Designing a minibinder against the PpiC domain of PrsA

The starting design is a 64-residue minibinder, three strands between two helices, with no well-defined position on its target, the PpiC domain of the foldase PrsA from Caldanaerobacter subterraneus subsp. tengcongensis. All structures and binding changes here are computed, not measured at the bench.

Target sequence: FEVMRARHILVADEKTAEDIYQRLMKGEDFAALAKEYSIDTATKDNGGDLGEFPHGVMVPEFEEAAFSLKLGEISKPVKTQYGYHIIKSEG

Starting binder: SRLIELHREFKRLMPDVPHVMINRLRDGRFAVLFVPKGELIILTAPTKREIVREIARAAREARQ

Predicted starting complex, target first:
Amino acid sequence: FEVMRARHILVADEKTAEDIYQRLMKGEDFAALAKEYSIDTATKDNGGDLGEFPHGVMVPEFEEAAFSLKLGEISKPVKTQYGYHIIKSEG
Amino acid sequence: SRLIELHREFKRLMPDVPHVMINRLRDGRFAVLFVPKGELIILTAPTKREIVREIARAAREARQ
Repeated sequence: FEVMRARHILVADEKTAEDIYQRLMKGEDFAALAKEYSIDTATKDNGGDLGEFPHGVMVPEFEEAAFSLKLGEISKPVKTQYGYHIIKSEG
Repeated sequence: SRLIELHREFKRLMPDVPHVMINRLRDGRFAVLFVPKGELIILTAPTKREIVREIARAAREARQ
């Protein structure tokens, strides 16, 4: 069985997610953007850090995107019923 | 204490909620995110027993 380490920024709307993605691609700090914009209050103040998770404990769209990332890669916005996630693989 | 076991407990307590995000933060807390009635609910607790208790409380409130 496989585990993933990742962080995310969760926001409610697509435009905000796209803006954050573009800023990350220009080199802005993931942890700073998570603290400022993420609505996931469990992780926003800790760099968006989700820790480790196996298959089967996240929603399908998030899980598919997260497990397809290469180490250090940042996803384009991922739509789930919670909003839009920007995911970074940590290993 | 595995996250898969907690996911099973969530499905038992919240059978009408099809999806949940469950992870364990670096500080050891459990985190559970779900949408029972269109509102994002975020729960954290330091132990499995406590997070299961929080989920159960949320399930009772959702039935009101």

Each variant is compared with its parent, the best design so far. The first, H7T+M21F+N23M+F34Y, alters the binder's first helix and first two strands, where no contacts can yet be assigned. It is expected to leave affinity as poor as before. The binder still has no reliable placement, and the starting design stays.

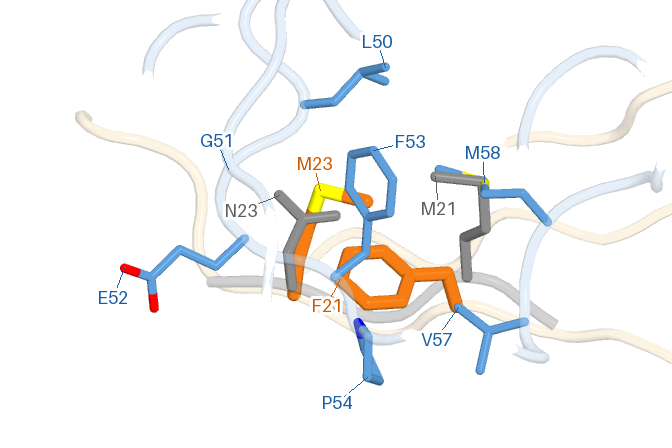
M21F and N23M near target L50, F53 and M58, with the old binder overlaid on the new pose, old side chains gray, new ones orange and target residues blue. These views use one predicted model apiece and draw its polar contacts as dashes; the text counts only contacts that most of the models share.

N23A+V35P+I42V+E50S changes two strands, a loop and the second helix, again at residues without known partners. The way I see it, this is a non-event for predicted binding. There is still no dependable interface to interpret, and the set is dropped.

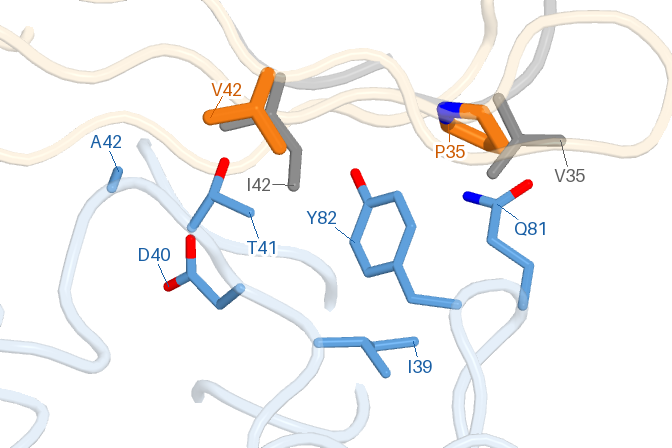
I42V and V35P with target I39, D40, Q81 and Y82.

H19D replaces a histidine, likewise without assignable contacts, in the loop before the binder's first strand. In the model, it appears to leave the binder better at binding. The complex now takes a definite shape, with binder D19 lying against target V59, hydrogen bonding to target Q81 and making a backbone hydrogen bond with target Y82. A short polar side chain may help seat this loop. H19D is carried forward.

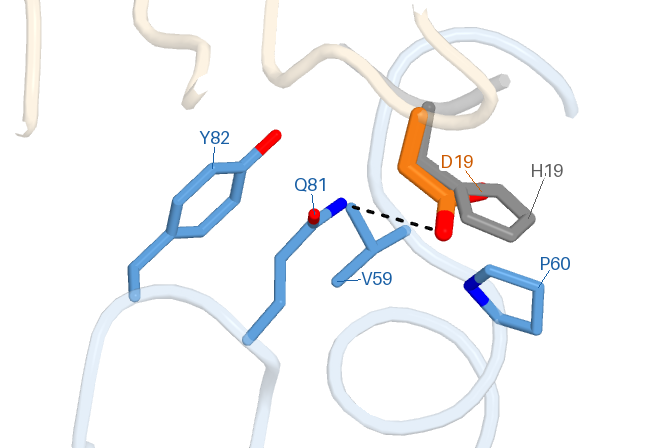
H19D with target V59, P60, Q81 and Y82.

L33R changes a second-strand leucine that rests against target D40 and has a backbone hydrogen bond with target Y82. The computed verdict is that it stabilizes binding. Arginine keeps both contacts and adds a salt bridge to D40, while binder M21 trades target V59 for H8 and L50. The likely benefit is that a carboxylate formerly facing hydrocarbon now has a countercharge. This becomes the parent.

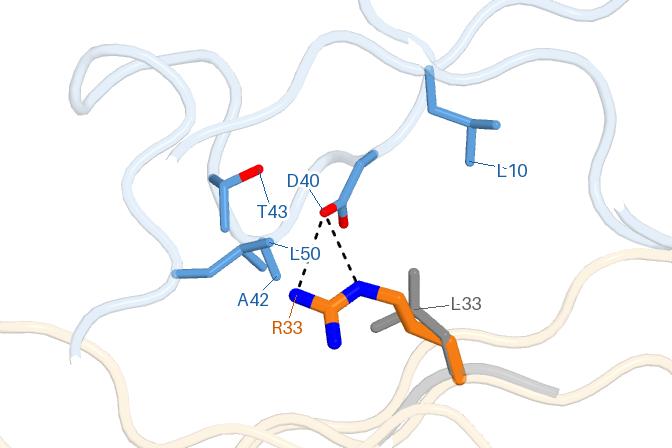
L33R with target L10, D40, A42 and T43.

Next is H7Y+A31Y+R33M+V35E. In the parent, H7 touches target V57 and hydrogen bonds to the target's G56 backbone, A31 grazes target A42, R33 pairs with target D40, and V35 lies against target Q81 and Y82. The combination severely compromises predicted affinity and is discarded. Binder Y31 gains a hydrogen bond to D40 and packing around it, and M33 meets target L10 and Y82, but Y7 loses the G56 bond and E35 touches only Y82. I suspect that leaving D40 without a positive partner is costly, though no substitution is tested alone.

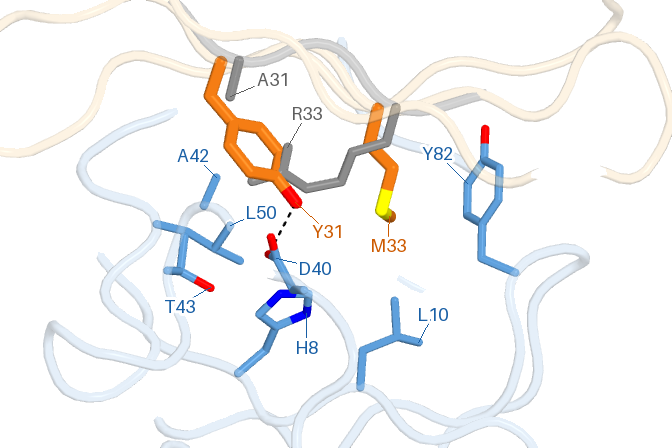
R33M and A31Y with target L10, D40, L50 and Y82.

V20K+I22N+N23M+R26K runs along the first strand and its flanking loops. Binder V20 skims target V57, M58, V59 and Y82, I22 pairs backbones with V57, N23 hydrogen bonds to the target's L50 backbone, and R26 forms a salt bridge with target D49. Binding is predicted to be about unchanged, so the parent stays. Binder K20 adds backbone bonds to M58 and V59, and N22 keeps the pairing, but M23 loses the hydrogen bond and K26 gives up the salt bridge while sitting near the positive target R5. Gains and losses may cancel.

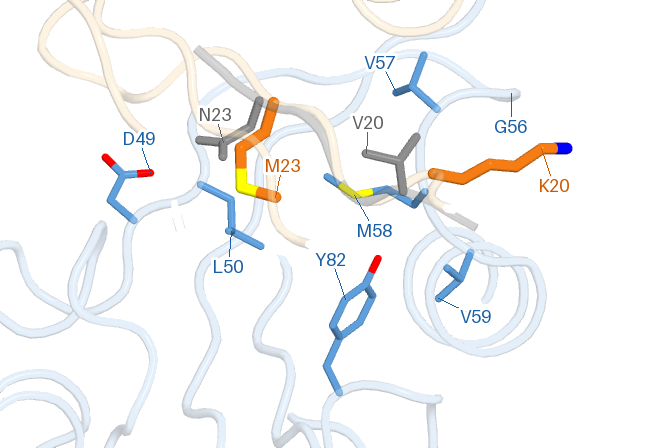
V20K and N23M with target L50, V57, M58 and V59.

In R2E+N23S+A31Y+V35E, the outgoing R2 has no steady partner, N23 bonds to target L50, A31 hardly reaches target A42, and V35 contacts target Q81 and Y82. These substitutions are expected to raise affinity, and all are kept. Binder S23 preserves the bond to the L50 backbone and touches target F53. Binder Y31 hydrogen bonds to target D40 and covers A42, T43 and L50, while binder E35 hydrogen bonds to Q81 and E2 stays free. Filling the space beside D40 with the salt bridge intact plausibly helps, but the credit belongs to the set.

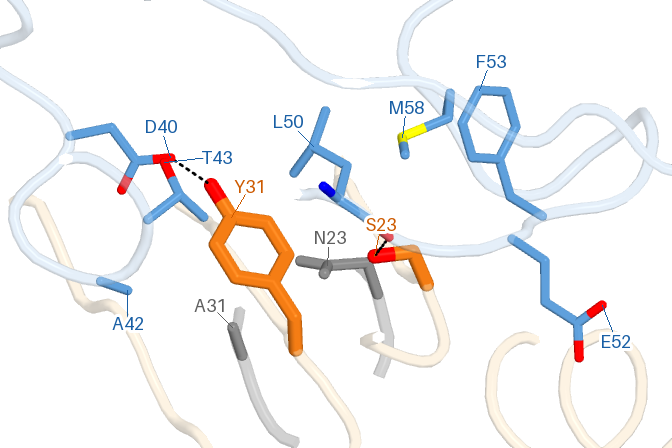
N23S and A31Y with target D40, A42, L50 and F53.

I4Y+R29S replaces a first-helix isoleucine resting on target P54 and a second-strand arginine that brushes target N46. I read the prediction as a loss for binding, and the pair is dropped. Binder Y4 reaches target V57 and hydrogen bonds to the H55 backbone, but S29 has no steady contact and binder H7 loses its bond to target G56. The larger ring may nudge the helix, although losing the arginine could also matter.

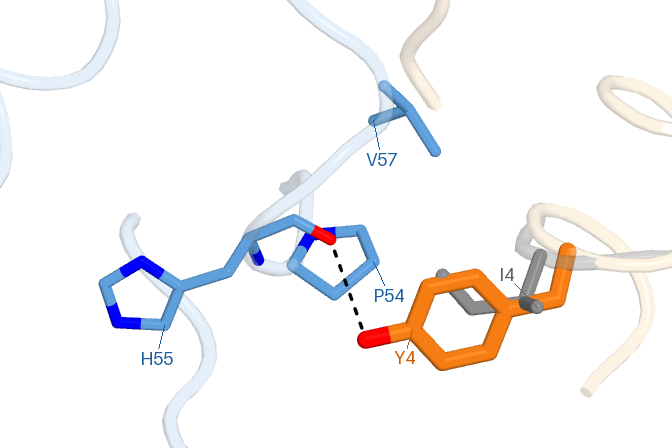
I4Y with target P54, H55 and V57.

V20I slightly enlarges a loop residue at the fringe of target V57, M58, V59 and Y82. The modelled binder appears worse at binding, so valine stays. Binder I20 gains a backbone bond with V59, while binder E35 loses its contacts with target Q81 and Y82. A small shift in seating may be responsible, but the contacts offer no clear explanation.

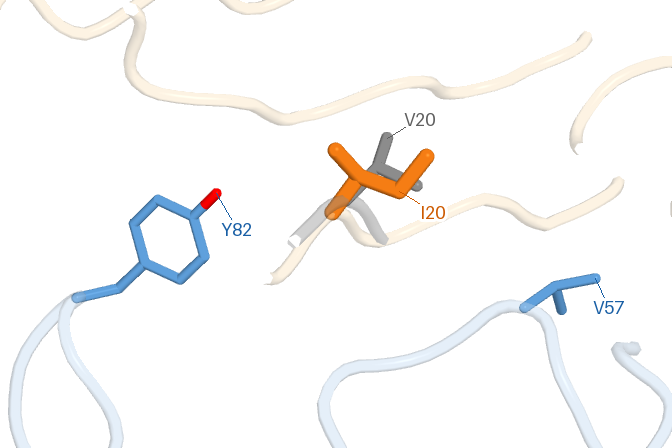
V20I with target V57 and Y82.

D19I puts a branched hydrophobic residue in place of the loop aspartate lying against target V59. The computed verdict is strongly destabilizing for binding, and it is rejected. The binder can no longer be placed with confidence. Together with H19D, this suggests that the aspartate's charge or shape matters more than hydrophobic contact with V59.

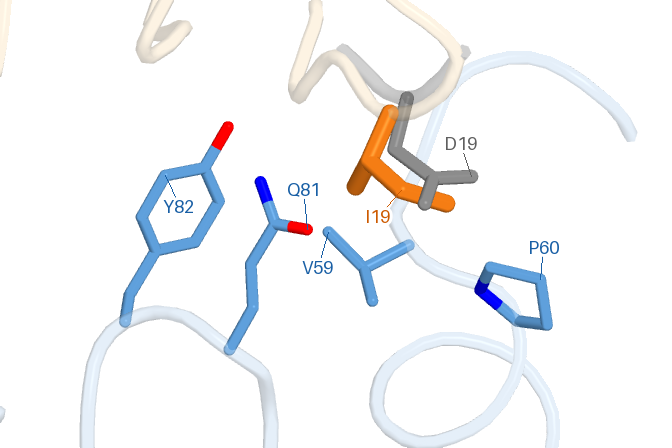
D19I with target V59, P60, Q81 and Y82.

L25I swaps a first-strand leucine, which sits on target L50, for its isomer. It sharply compromises predicted affinity, and leucine is retained. Isoleucine still touches L50, binder R26 gains polar contacts, and binder E35 loses its hydrogen bond to target Q81. That hardly explains so large a drop, though branching nearer the backbone may fit poorly here.

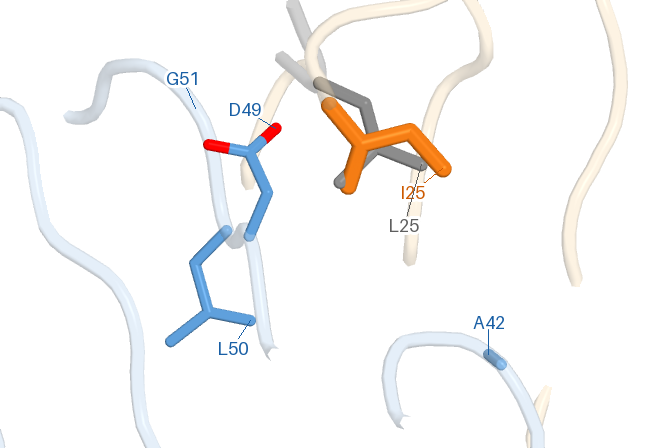
L25I with target A42, D49, L50 and G51.

Y31K+R33M changes both second-strand partners of target D40: the tyrosine that hydrogen bonds to it and the arginine that supplies the salt bridge. The pair is predicted to strengthen binding slightly and is carried forward. Binder K31 takes over the salt bridge while lying along target A42, T43 and L50, and binder M33 settles against target L10 and Y82. R33M earlier belonged to a much poorer variant, so methionine probably suits this spot once another residue supplies the charge.

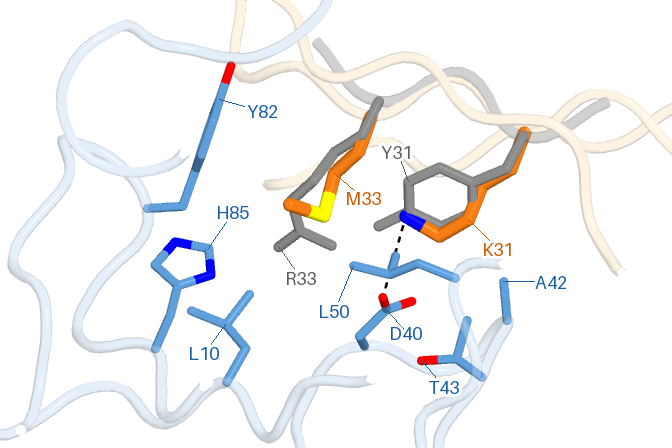
Y31K and R33M with target L10, D40, L50 and Y82.

D19H+E35V restores two starting loop residues. In the parent, D19 contacts target V59, Q81 and Y82, and E35 leans on that same tyrosine. To my eye, the prediction is a large loss for binding, and the parent stands. Binder H19 keeps those contacts and adds target P60, and V35 still meets Y82, while binder I4 and R26 lose packing on target P54 and D49. The earlier single substitutions make loss of the aspartate my main suspect, though the local contacts do not show why.

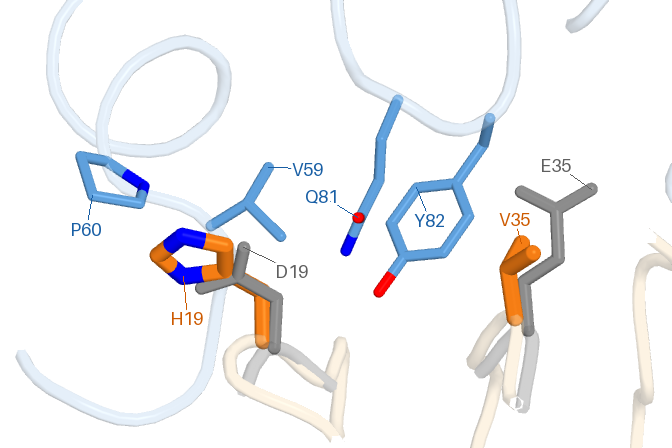
D19H and E35V with target V59, P60, Q81 and Y82.

E35R+I42V reverses the charge beside target Y82 and shortens a third-strand isoleucine touching target D40. In the model, the binder appears no better or worse at binding, so neither is adopted. Binder R35 hydrogen bonds to the backbone of target Q81 and Y82, and binder V42 meets target A42 instead of D40. The sign of the charge at binder position 35 seems to matter little.

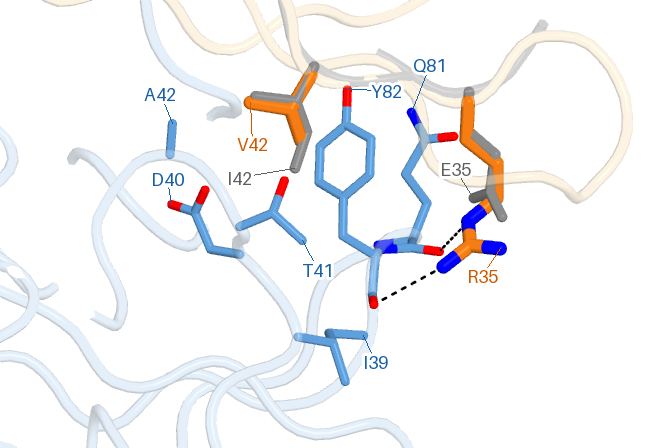
I42V and E35R with target D40, A42, Q81 and Y82.

The best design overall is the Y31K+R33M variant, which differs from the start by R2E+H19D+N23S+A31K+L33M+V35E. It has a confidently modelled interface and is predicted to bind far better than the starting design.

Final binder: SELIELHREFKRLMPDVPDVMISRLRDGRFKVMFEPKGELIILTAPTKREIVREIARAAREARQ

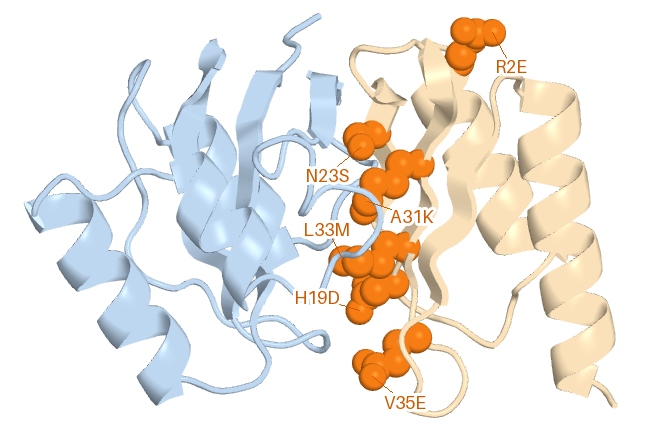
The final complex, with the target pale blue, the binder pale orange and side chains that differ from the start as orange spheres.

The predictions favor a binder whose first strand pairs backbones with the target, I22 with target V57 and R24 with target E52. Around that pairing, binder M21 nestles among target M58, V59, F62, Y82 and H85, a small polar residue at binder position 23 bonds to the target's L50 backbone, and binder L25 rests on L50. The helix residues L3, I4 and H7 cover target P54 and V57.

The clearest preferences are aspartate at binder position 19 and a positive side chain facing target D40, either arginine at 33 or, slightly better, lysine at 31 with methionine at 33. Binder position 35 appears more permissive. The predictions disfavor histidine or isoleucine at 19, isoleucine at 20 or 25, and I4Y+R29S, so neither a conservative substitution nor an added contact should be assumed harmless on this surface.